# A minibinder against a loop and helix of an Oxalobacteraceae ferredoxin

A valine sat at the centre of the site on this Oxalobacteraceae ferredoxin, where a loop entered a helix lined with polar and basic side chains. Nothing was measured: all structures and effects on binding were computed.

Target sequence: MQATQLRDRFNQVEQCIDNAAQMCEMSSDVPDRLRTCLTELEQESDHAIQAAEQGQAQEQIRQCVSKLEKIGDRAMQACSQSDYIDVQLQNAVRQARKAISSLKQQLH

Starting binder sequence: SPEAKAIIKKGKAFYEEAADVLDQSENPLAEQYLQEVFKLFAEVQQLVKQGKLDEAEAVLLQMLQEYGEPFEVLKAEVEAANNN

The predicted pose of the binder on its target:
């Protein structure tokens, strides 16, 4: 995968995560578990982008994406366990999770 | 309110099932179907927040009736595409 293509994919993932985090900030009745997951997604997304910019080995990039995937799975579980979660927020989390899964598949 | 909770749970279950199937779809209409389900469920949520439970139930039933059959068609297309 070319470095430019990898950067574009991470930008897509970051945009989805930022959208979900922004919706979380604007929503009431957001579970603390979900807030924590979104903070972790933002932080790990930043770490993954820095690793890609530094030209880190592909294995290091896969580990960052695997970590993002685990956090995204926990975020989806938090959404499913919350009856009254705003569906707009739940959909934003789902879109972020889809973007992470797509990136993971492209790295293999 | 037990009525409000039942309405929300039913709509959420349908949205989540639709999303799970449609995420596996290669059909270009899948995202459009999910966006329509999402819009109707968002309306259900708003009506419940406003205490308009009769209206919320009407929108819930519209969602289940209008998108139940299209969802089954799309699900069959996903299964056929996976067998190709």
């Amino acid at each position: 995968m070319q470095a430019t293509q990898l950067r574009d994919r991470f930008n897509q993932v970051e945009q989805c995560i930022d959208n979900a985090a922004q919706m979380c900030e604007m929503s009431s009745d957001v579970p603390d578990r979900l807030r924590t997951c979104l903070t972790e997604l933002e932080q790990e997304s930043d770490h993954a982008i820095q690793a890609a910019e530094q030209g880190q080995a592909q294995e290091q990039i896969r580990q960052c994406v695997s970590k993002l995937e685990k956090i995204g799975d926990r975020a989806m579980q938090a959404c499913s366990q919350s009856d009254y979660i705003d569906v707009q927020l739940q959909n934003a989390v789902r879109q972020a999770r889809k973007a992470i899964s797509s990136l993971k598949q492209q790295l293999h | 309110s037990p009525e409000a909770k039942a309405i929300i749970k039913k709509g959420k279950a349908f949205y989540e099932e639709a999303a799970d199937v449609l995420d596996q779809s290669e059909n270009p209409l899948a995202e459009q179907y999910l966006q329509e389900v999402f819009k109707l469920f968002a309306e259900v949520q708003q009506l419940v927040k406003q205490g308009k439970l009769d209206e919320a139930e009407a929108v819930l039933l519209q969602m289940l009736q209008e998108y139940g059959e299209p969802f089954e068609v799309l699900k069959a297309e996903v299964e056929a595409a996976n067998n190709n």

That valine, target Val87, touched Tyr15 on binder helix 1 and Phe38, Phe41 and Gln45 on helix 2. Below, residues numbered under 50 belong to the binder and the rest to the target. Each variant was compared with the working design, the best obtained up to that point.

## Polar contacts across both helices

Against the starting design, p.Glu16Arg/p.Glu31Ala was predicted to give a far poorer binder. Binder Glu16 had hydrogen-bonded to target Ser80 and Gln90, and Glu31 had formed a salt bridge with Lys98. The variant could not be placed reliably on the target, leaving its contacts unknown and the two mutations inseparable.

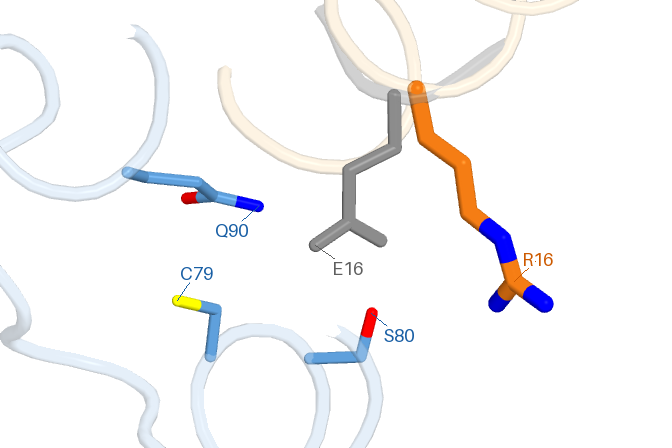
Binder p.Glu16Arg overlaid on the earlier pose, with the old side chain gray, the new one orange and target Cys79, Ser80 and Gln90 blue. In every panel, a dashed line is a polar contact in that particular model; a bond that most other predictions lack is treated as absent in the text.

The mutation p.Gln45Leu was a large loss for predicted binding. On helix 2, Gln45 had rested against target Asp86 and Val87 and hydrogen-bonded to the backbone of Ile85 and Val87. No dependable pose emerged, but a leucine side chain cannot form those bonds, which probably explained the loss.

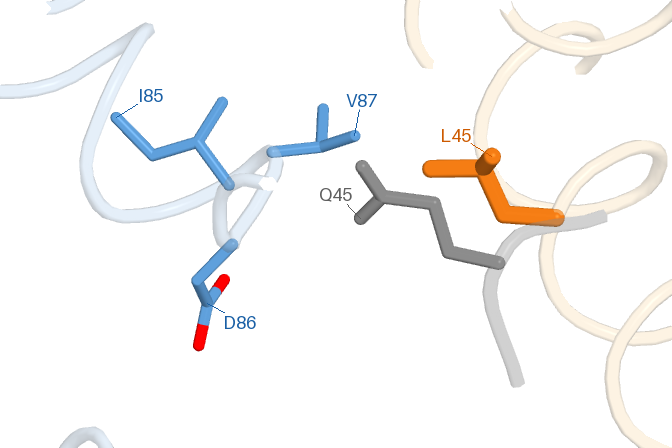
Binder p.Gln45Leu beside target Ile85, Asp86 and Val87.

For p.Tyr15Lys/p.Asp23Trp, computed binding deteriorated sharply. Binder Tyr15 had lain against target Val87 and Gln90 and hydrogen-bonded to Asn91, while Asp23 had paired with Arg94 and Lys98. Helix 1 gave up that ring and that charge together, and the resulting structure was too uncertain to interpret.

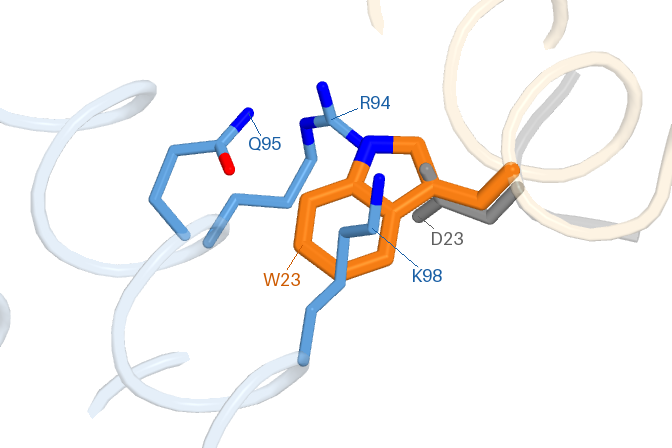
Binder p.Asp23Trp overlaid on the earlier pose, with target Arg94, Gln95 and Lys98.

## The target loop and Val87

With p.Lys12Trp, the modelled complex seemed more loosely bound. Binder Lys12 had hydrogen-bonded to the backbone of target Cys79, Ser80 and Ser82. Tryptophan instead bonded to the Asp83 backbone and touched Asp83, Ile85, Val87 and Gln90. New salt bridges elsewhere, from Asp20 to Arg94 and Lys49 to Asp86, did not compensate. Lysine's amino group probably better suited the carbonyls exposed at the end of a target helix.

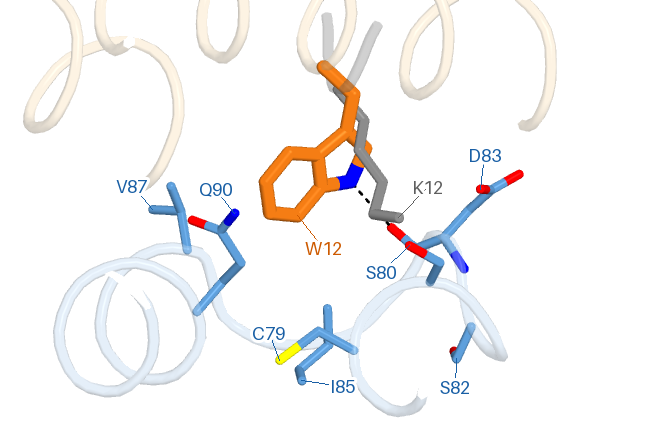
Binder p.Lys12Trp with target Cys79, Ser80, Ser82, Asp83, Ile85, Val87 and Gln90.

The p.Lys5Ala/p.Gln46Asp variant was predicted to bind better and became the working design. Binder position 5 only grazed target Tyr84 as either residue, and position 46 had no lasting contact before or after. The contacts did not explain the gain, and neither mutation could be credited alone.

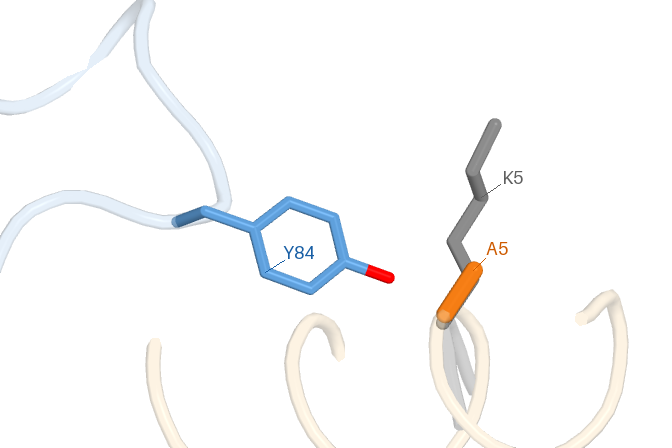
Binder p.Lys5Ala near target Tyr84.

Relative to that design, p.Phe41Tyr gave a better predicted binder and was also kept. Both rings lay against target Val87. Elsewhere, binder Gln45 gained contact with Tyr84, while Lys12 and Glu16 lost their packing against Asp83 and Ser80, respectively. The added hydroxyl had no identified target partner, so the reason for the improvement remained unclear.

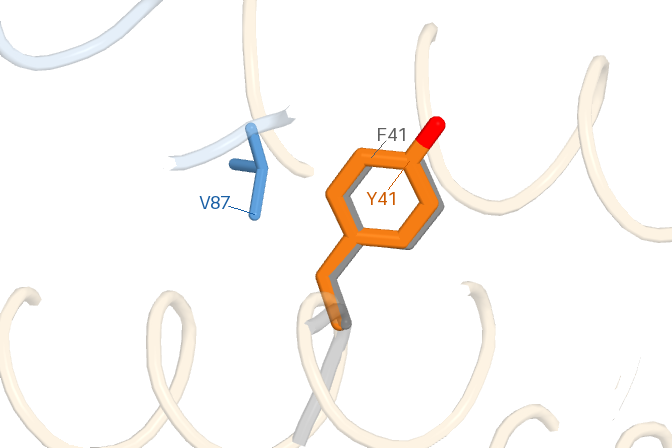
Binder p.Phe41Tyr beside target Val87.

## Helix 1 and its neighbours, from target Ser80 to Arg94

The pair p.Tyr15His/p.Asp23Trp amounted to a large loss in modelled binding. Histidine kept contact with target Val87 and hydrogen-bonded to Arg94, but lost tyrosine's contacts with Gln90 and Asn91. Tryptophan lay against Arg97 and Lys98 in place of aspartate's salt bridges. Either the smaller, more polar ring at position 15 or the bulk at position 23 could have been responsible.

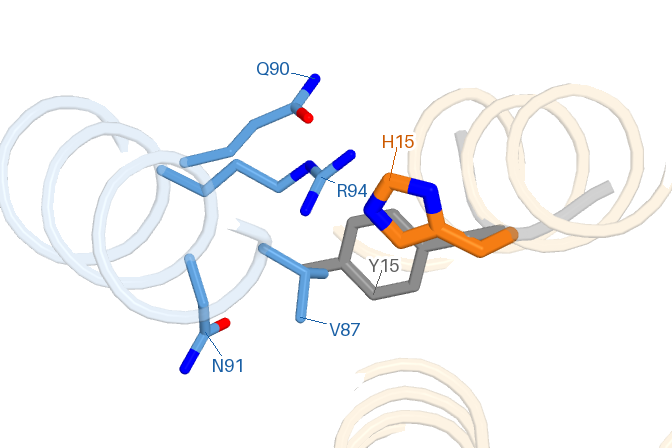
Binder p.Tyr15His among target Val87, Gln90, Asn91 and Arg94.

For p.Leu22Ala, predicted binding improved, and the mutation joined the working design. Leucine had made no persistent target contact, and alanine only brushed Arg94. Binder Glu31, however, now formed salt bridges with both Arg94 and Lys98, Glu16 regained its packing against Ser80, and Ala19 lost contact with Arg94. The smaller side chain may have let the target arginine settle differently, an indirect benefit.

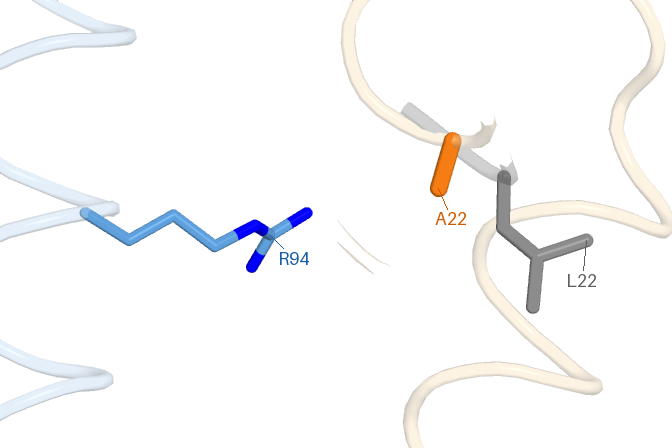
Binder p.Leu22Ala near target Arg94.

With p.Glu16Ile, the computed complex appeared far more loosely bound. Isoleucine still touched target Ser80 but could not reproduce glutamate's hydrogen bond to Gln90, and binder Lys12 lost its bond to the Cys79 backbone. The carboxylate may have served twice, engaging the target and positioning the lysine one helical turn away.

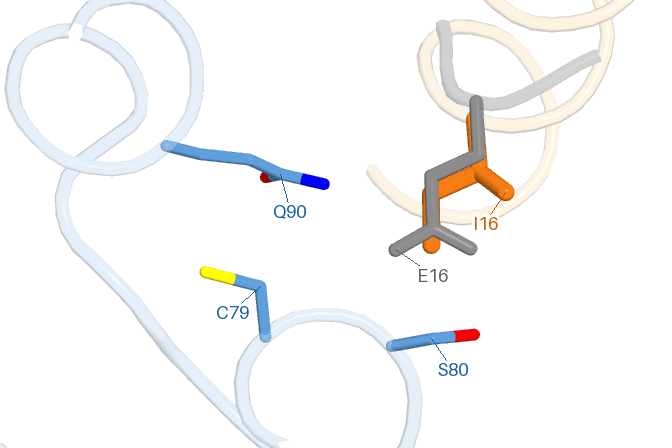
Binder p.Glu16Ile with target Cys79, Ser80 and Gln90.

The p.Glu16Lys/p.Leu34Tyr variant was expected to bind worse. Lys16 scarcely reached target Ser80 and made no bond to Gln90, and the bond from Lys12 to Cys79 again disappeared. On helix 2, Tyr34 kept leucine's contact with Arg94 and hydrogen-bonded to Asn91, while Tyr15 lost its own bond to that residue. A positive charge beside Lys12 was plausibly unfavorable, although this pair alone could not establish it.

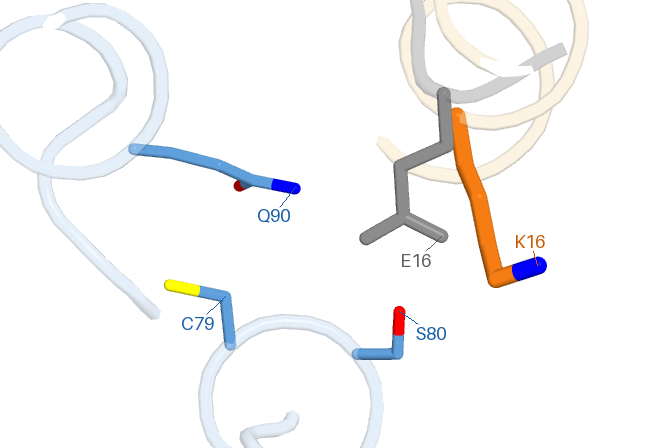
Binder p.Glu16Lys with target Cys79, Ser80 and Gln90.

Against the working design, p.Asp23Ala was predicted to leave binding about the same. Binder Asp23 had packed against target Arg94 and formed a salt bridge with it, whereas alanine made only glancing contact. That bridge appeared dispensable, perhaps because Glu31 also paired with the arginine. The working design kept Asp23.

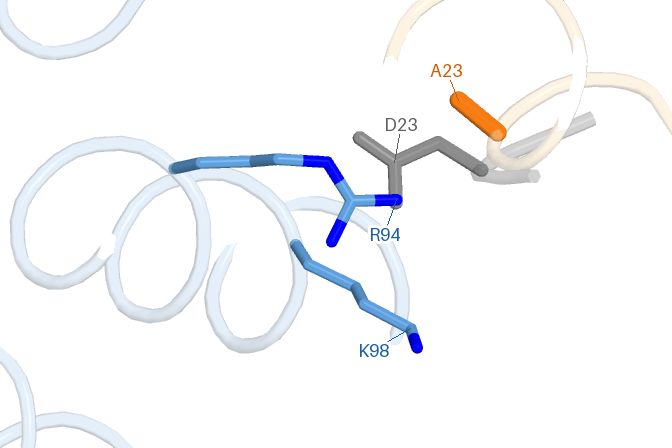
Binder p.Asp23Ala near target Arg94 and Lys98.

The mutation p.Tyr15Arg was a heavy loss for computed binding. Arginine hydrogen-bonded to target Gln90 but gave up the ring's packing against Val87 and Gln90 and its bond to Asn91. The bonds from Lys12 to Cys79 and Glu16 to Gln90 also went, and a new salt bridge from Lys12 to Asp83 did not offset the losses. A flexible, charged side chain seemed a poor cover for the nonpolar valine.

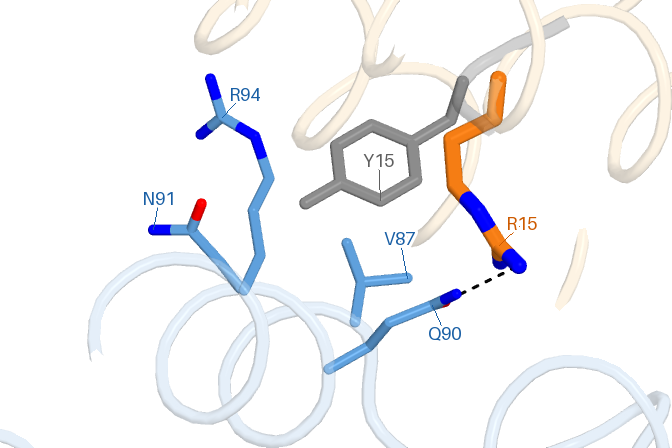
Binder p.Tyr15Arg among target Val87, Gln90, Asn91 and Arg94.

For p.Glu16Asp, modelled binding held roughly steady, and the mutation was not adopted. The shorter acid kept the hydrogen bond to target Gln90 but no longer packed against Ser80, and binder Tyr15 lost its bond to Asn91. Set beside isoleucine, which had kept the packing and lost the Gln90 bond, this suggested that the carboxylate mattered more than side-chain length.

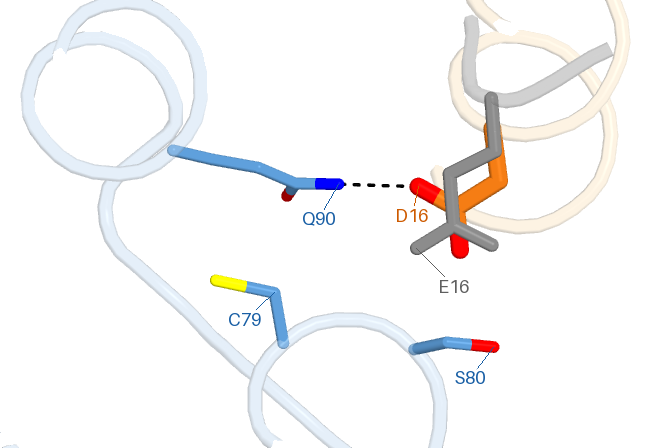
Binder p.Glu16Asp with target Cys79, Ser80 and Gln90.

## Along the target helix, from Val87 to Lys98

With p.Tyr15Phe/p.Ala42Ser, the predicted complex seemed about as tightly bound, and the pair was not carried forward. Phenylalanine preserved the packing against target Val87 and Gln90 without the bond to Asn91. Ser42 hydrogen-bonded to Gln88, which alanine had only skimmed. The ring at position 15 thus appeared more important than its hydroxyl, though the serine could have masked a cost.

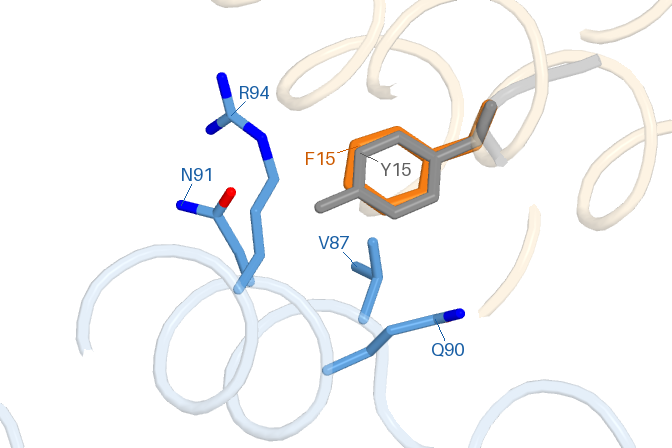
Binder p.Tyr15Phe among target Val87, Gln90, Asn91 and Arg94.

The p.Glu31Gln variant was computed to bind much as the working design did. Binder Glu31 had formed salt bridges with target Arg94 and Lys98, and the neutral amide hardly touched either. Such bridges often contribute little when water competes for the charges, which may have applied here. Glutamate was retained.

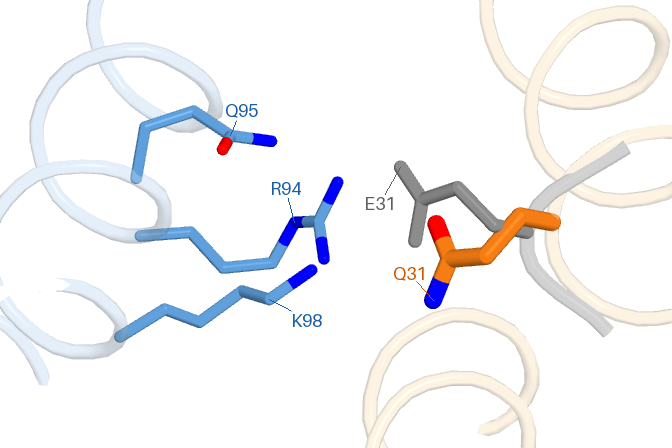
Binder p.Glu31Gln near target Arg94, Gln95 and Lys98.

Compared with the working design, p.Leu34Tyr alone left predicted binding essentially unchanged and was not kept. Tyrosine maintained contact with target Arg94 and gained a hydrogen bond to Asn91, while Tyr15 lost its bond there and Gln45 lost contact with Tyr84. This apparently even exchange pointed to Lys16 as the liability in p.Glu16Lys/p.Leu34Tyr.

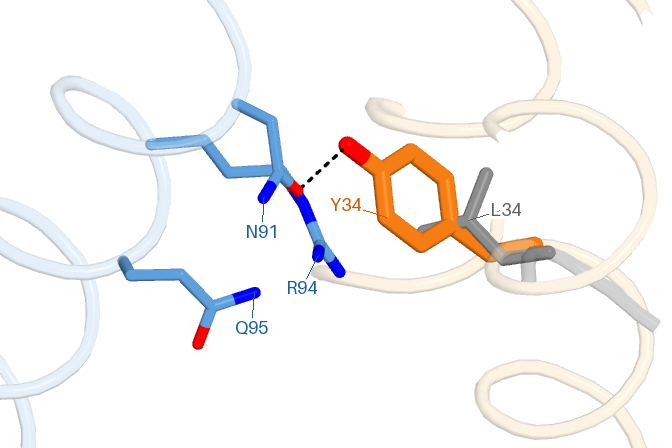
Binder p.Leu34Tyr beside target Asn91, Arg94 and Gln95.

The pair p.Glu16Leu/p.Phe38Leu was a major loss for modelled binding. Leu38 touched target Val87, Gln88 and Asn91, as phenylalanine had. Leu16 kept contact with Ser80 but lost the bond to Gln90, and Lys12 lost its bond to Cys79 while pairing with Asp83. The resemblance to p.Glu16Ile suggested that losing the acid could account for the result, although a cost from the smaller residue at position 38 was not excluded.

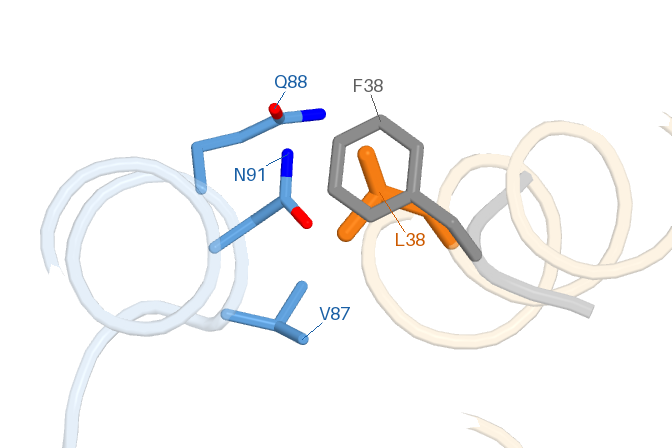
Binder p.Phe38Leu beside target Val87, Gln88 and Asn91.

For p.Glu31Lys, predicted binding stayed about level, and the working design was unchanged. Lysine made no sustained target contact in place of the salt bridges to Arg94 and Lys98, while binder Ala19 regained contact with Arg94. Tolerance of even a reversed charge supported the inference that these bridges contributed little.

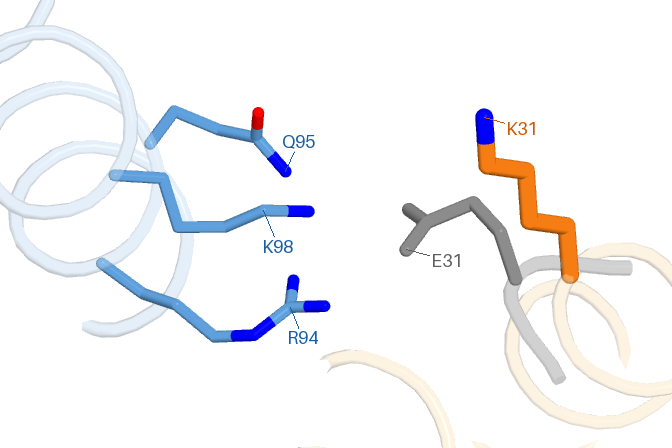
Binder p.Glu31Lys near target Arg94, Gln95 and Lys98.

## The interface as a whole

The best design carried p.Lys5Ala/p.Leu22Ala/p.Phe41Tyr/p.Gln46Asp. It was predicted to bind far better than the start, and its interface was modelled with confidence.

Final binder sequence: SPEAAAIIKKGKAFYEEAADVADQSENPLAEQYLQEVFKLYAEVQDLVKQGKLDEAEAVLLQMLQEYGEPFEVLKAEVEAANNN

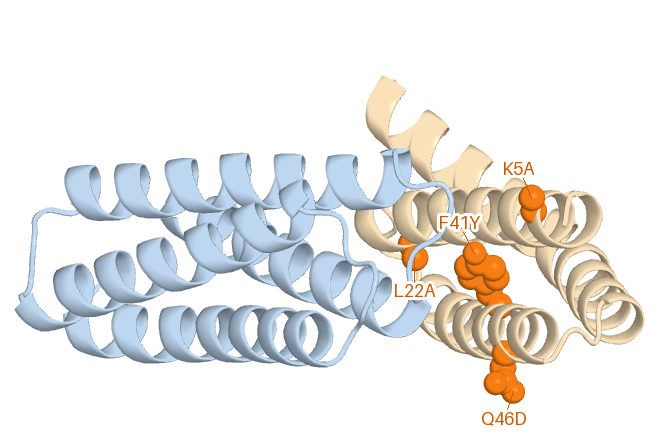
The final complex, with the target pale blue, the binder pale orange and side chains that differ from the start as orange spheres.

The predictions favored a binder that surrounded target Val87 with aromatic rings and hydrogen-bonded to the nearby backbone. Binder position 15 called for tyrosine or possibly phenylalanine, and position 41 did better with tyrosine than phenylalanine. Phe38 completed the group but was never varied alone. Lys12 and Gln45 supplied the backbone bonds at either end of the target loop, and an acid at position 16, glutamate or aspartate, engaged Gln90.

At the edges, the predictions preferred alanine to leucine at binder position 22 and favored Ala5 with Asp46 as a pair. The acids at positions 23 and 31, facing target Arg94 and Lys98, were individually replaceable. The changes to avoid were hydrophobic replacements for Lys12, Glu16 or Gln45, and a positive charge at position 15 or 16.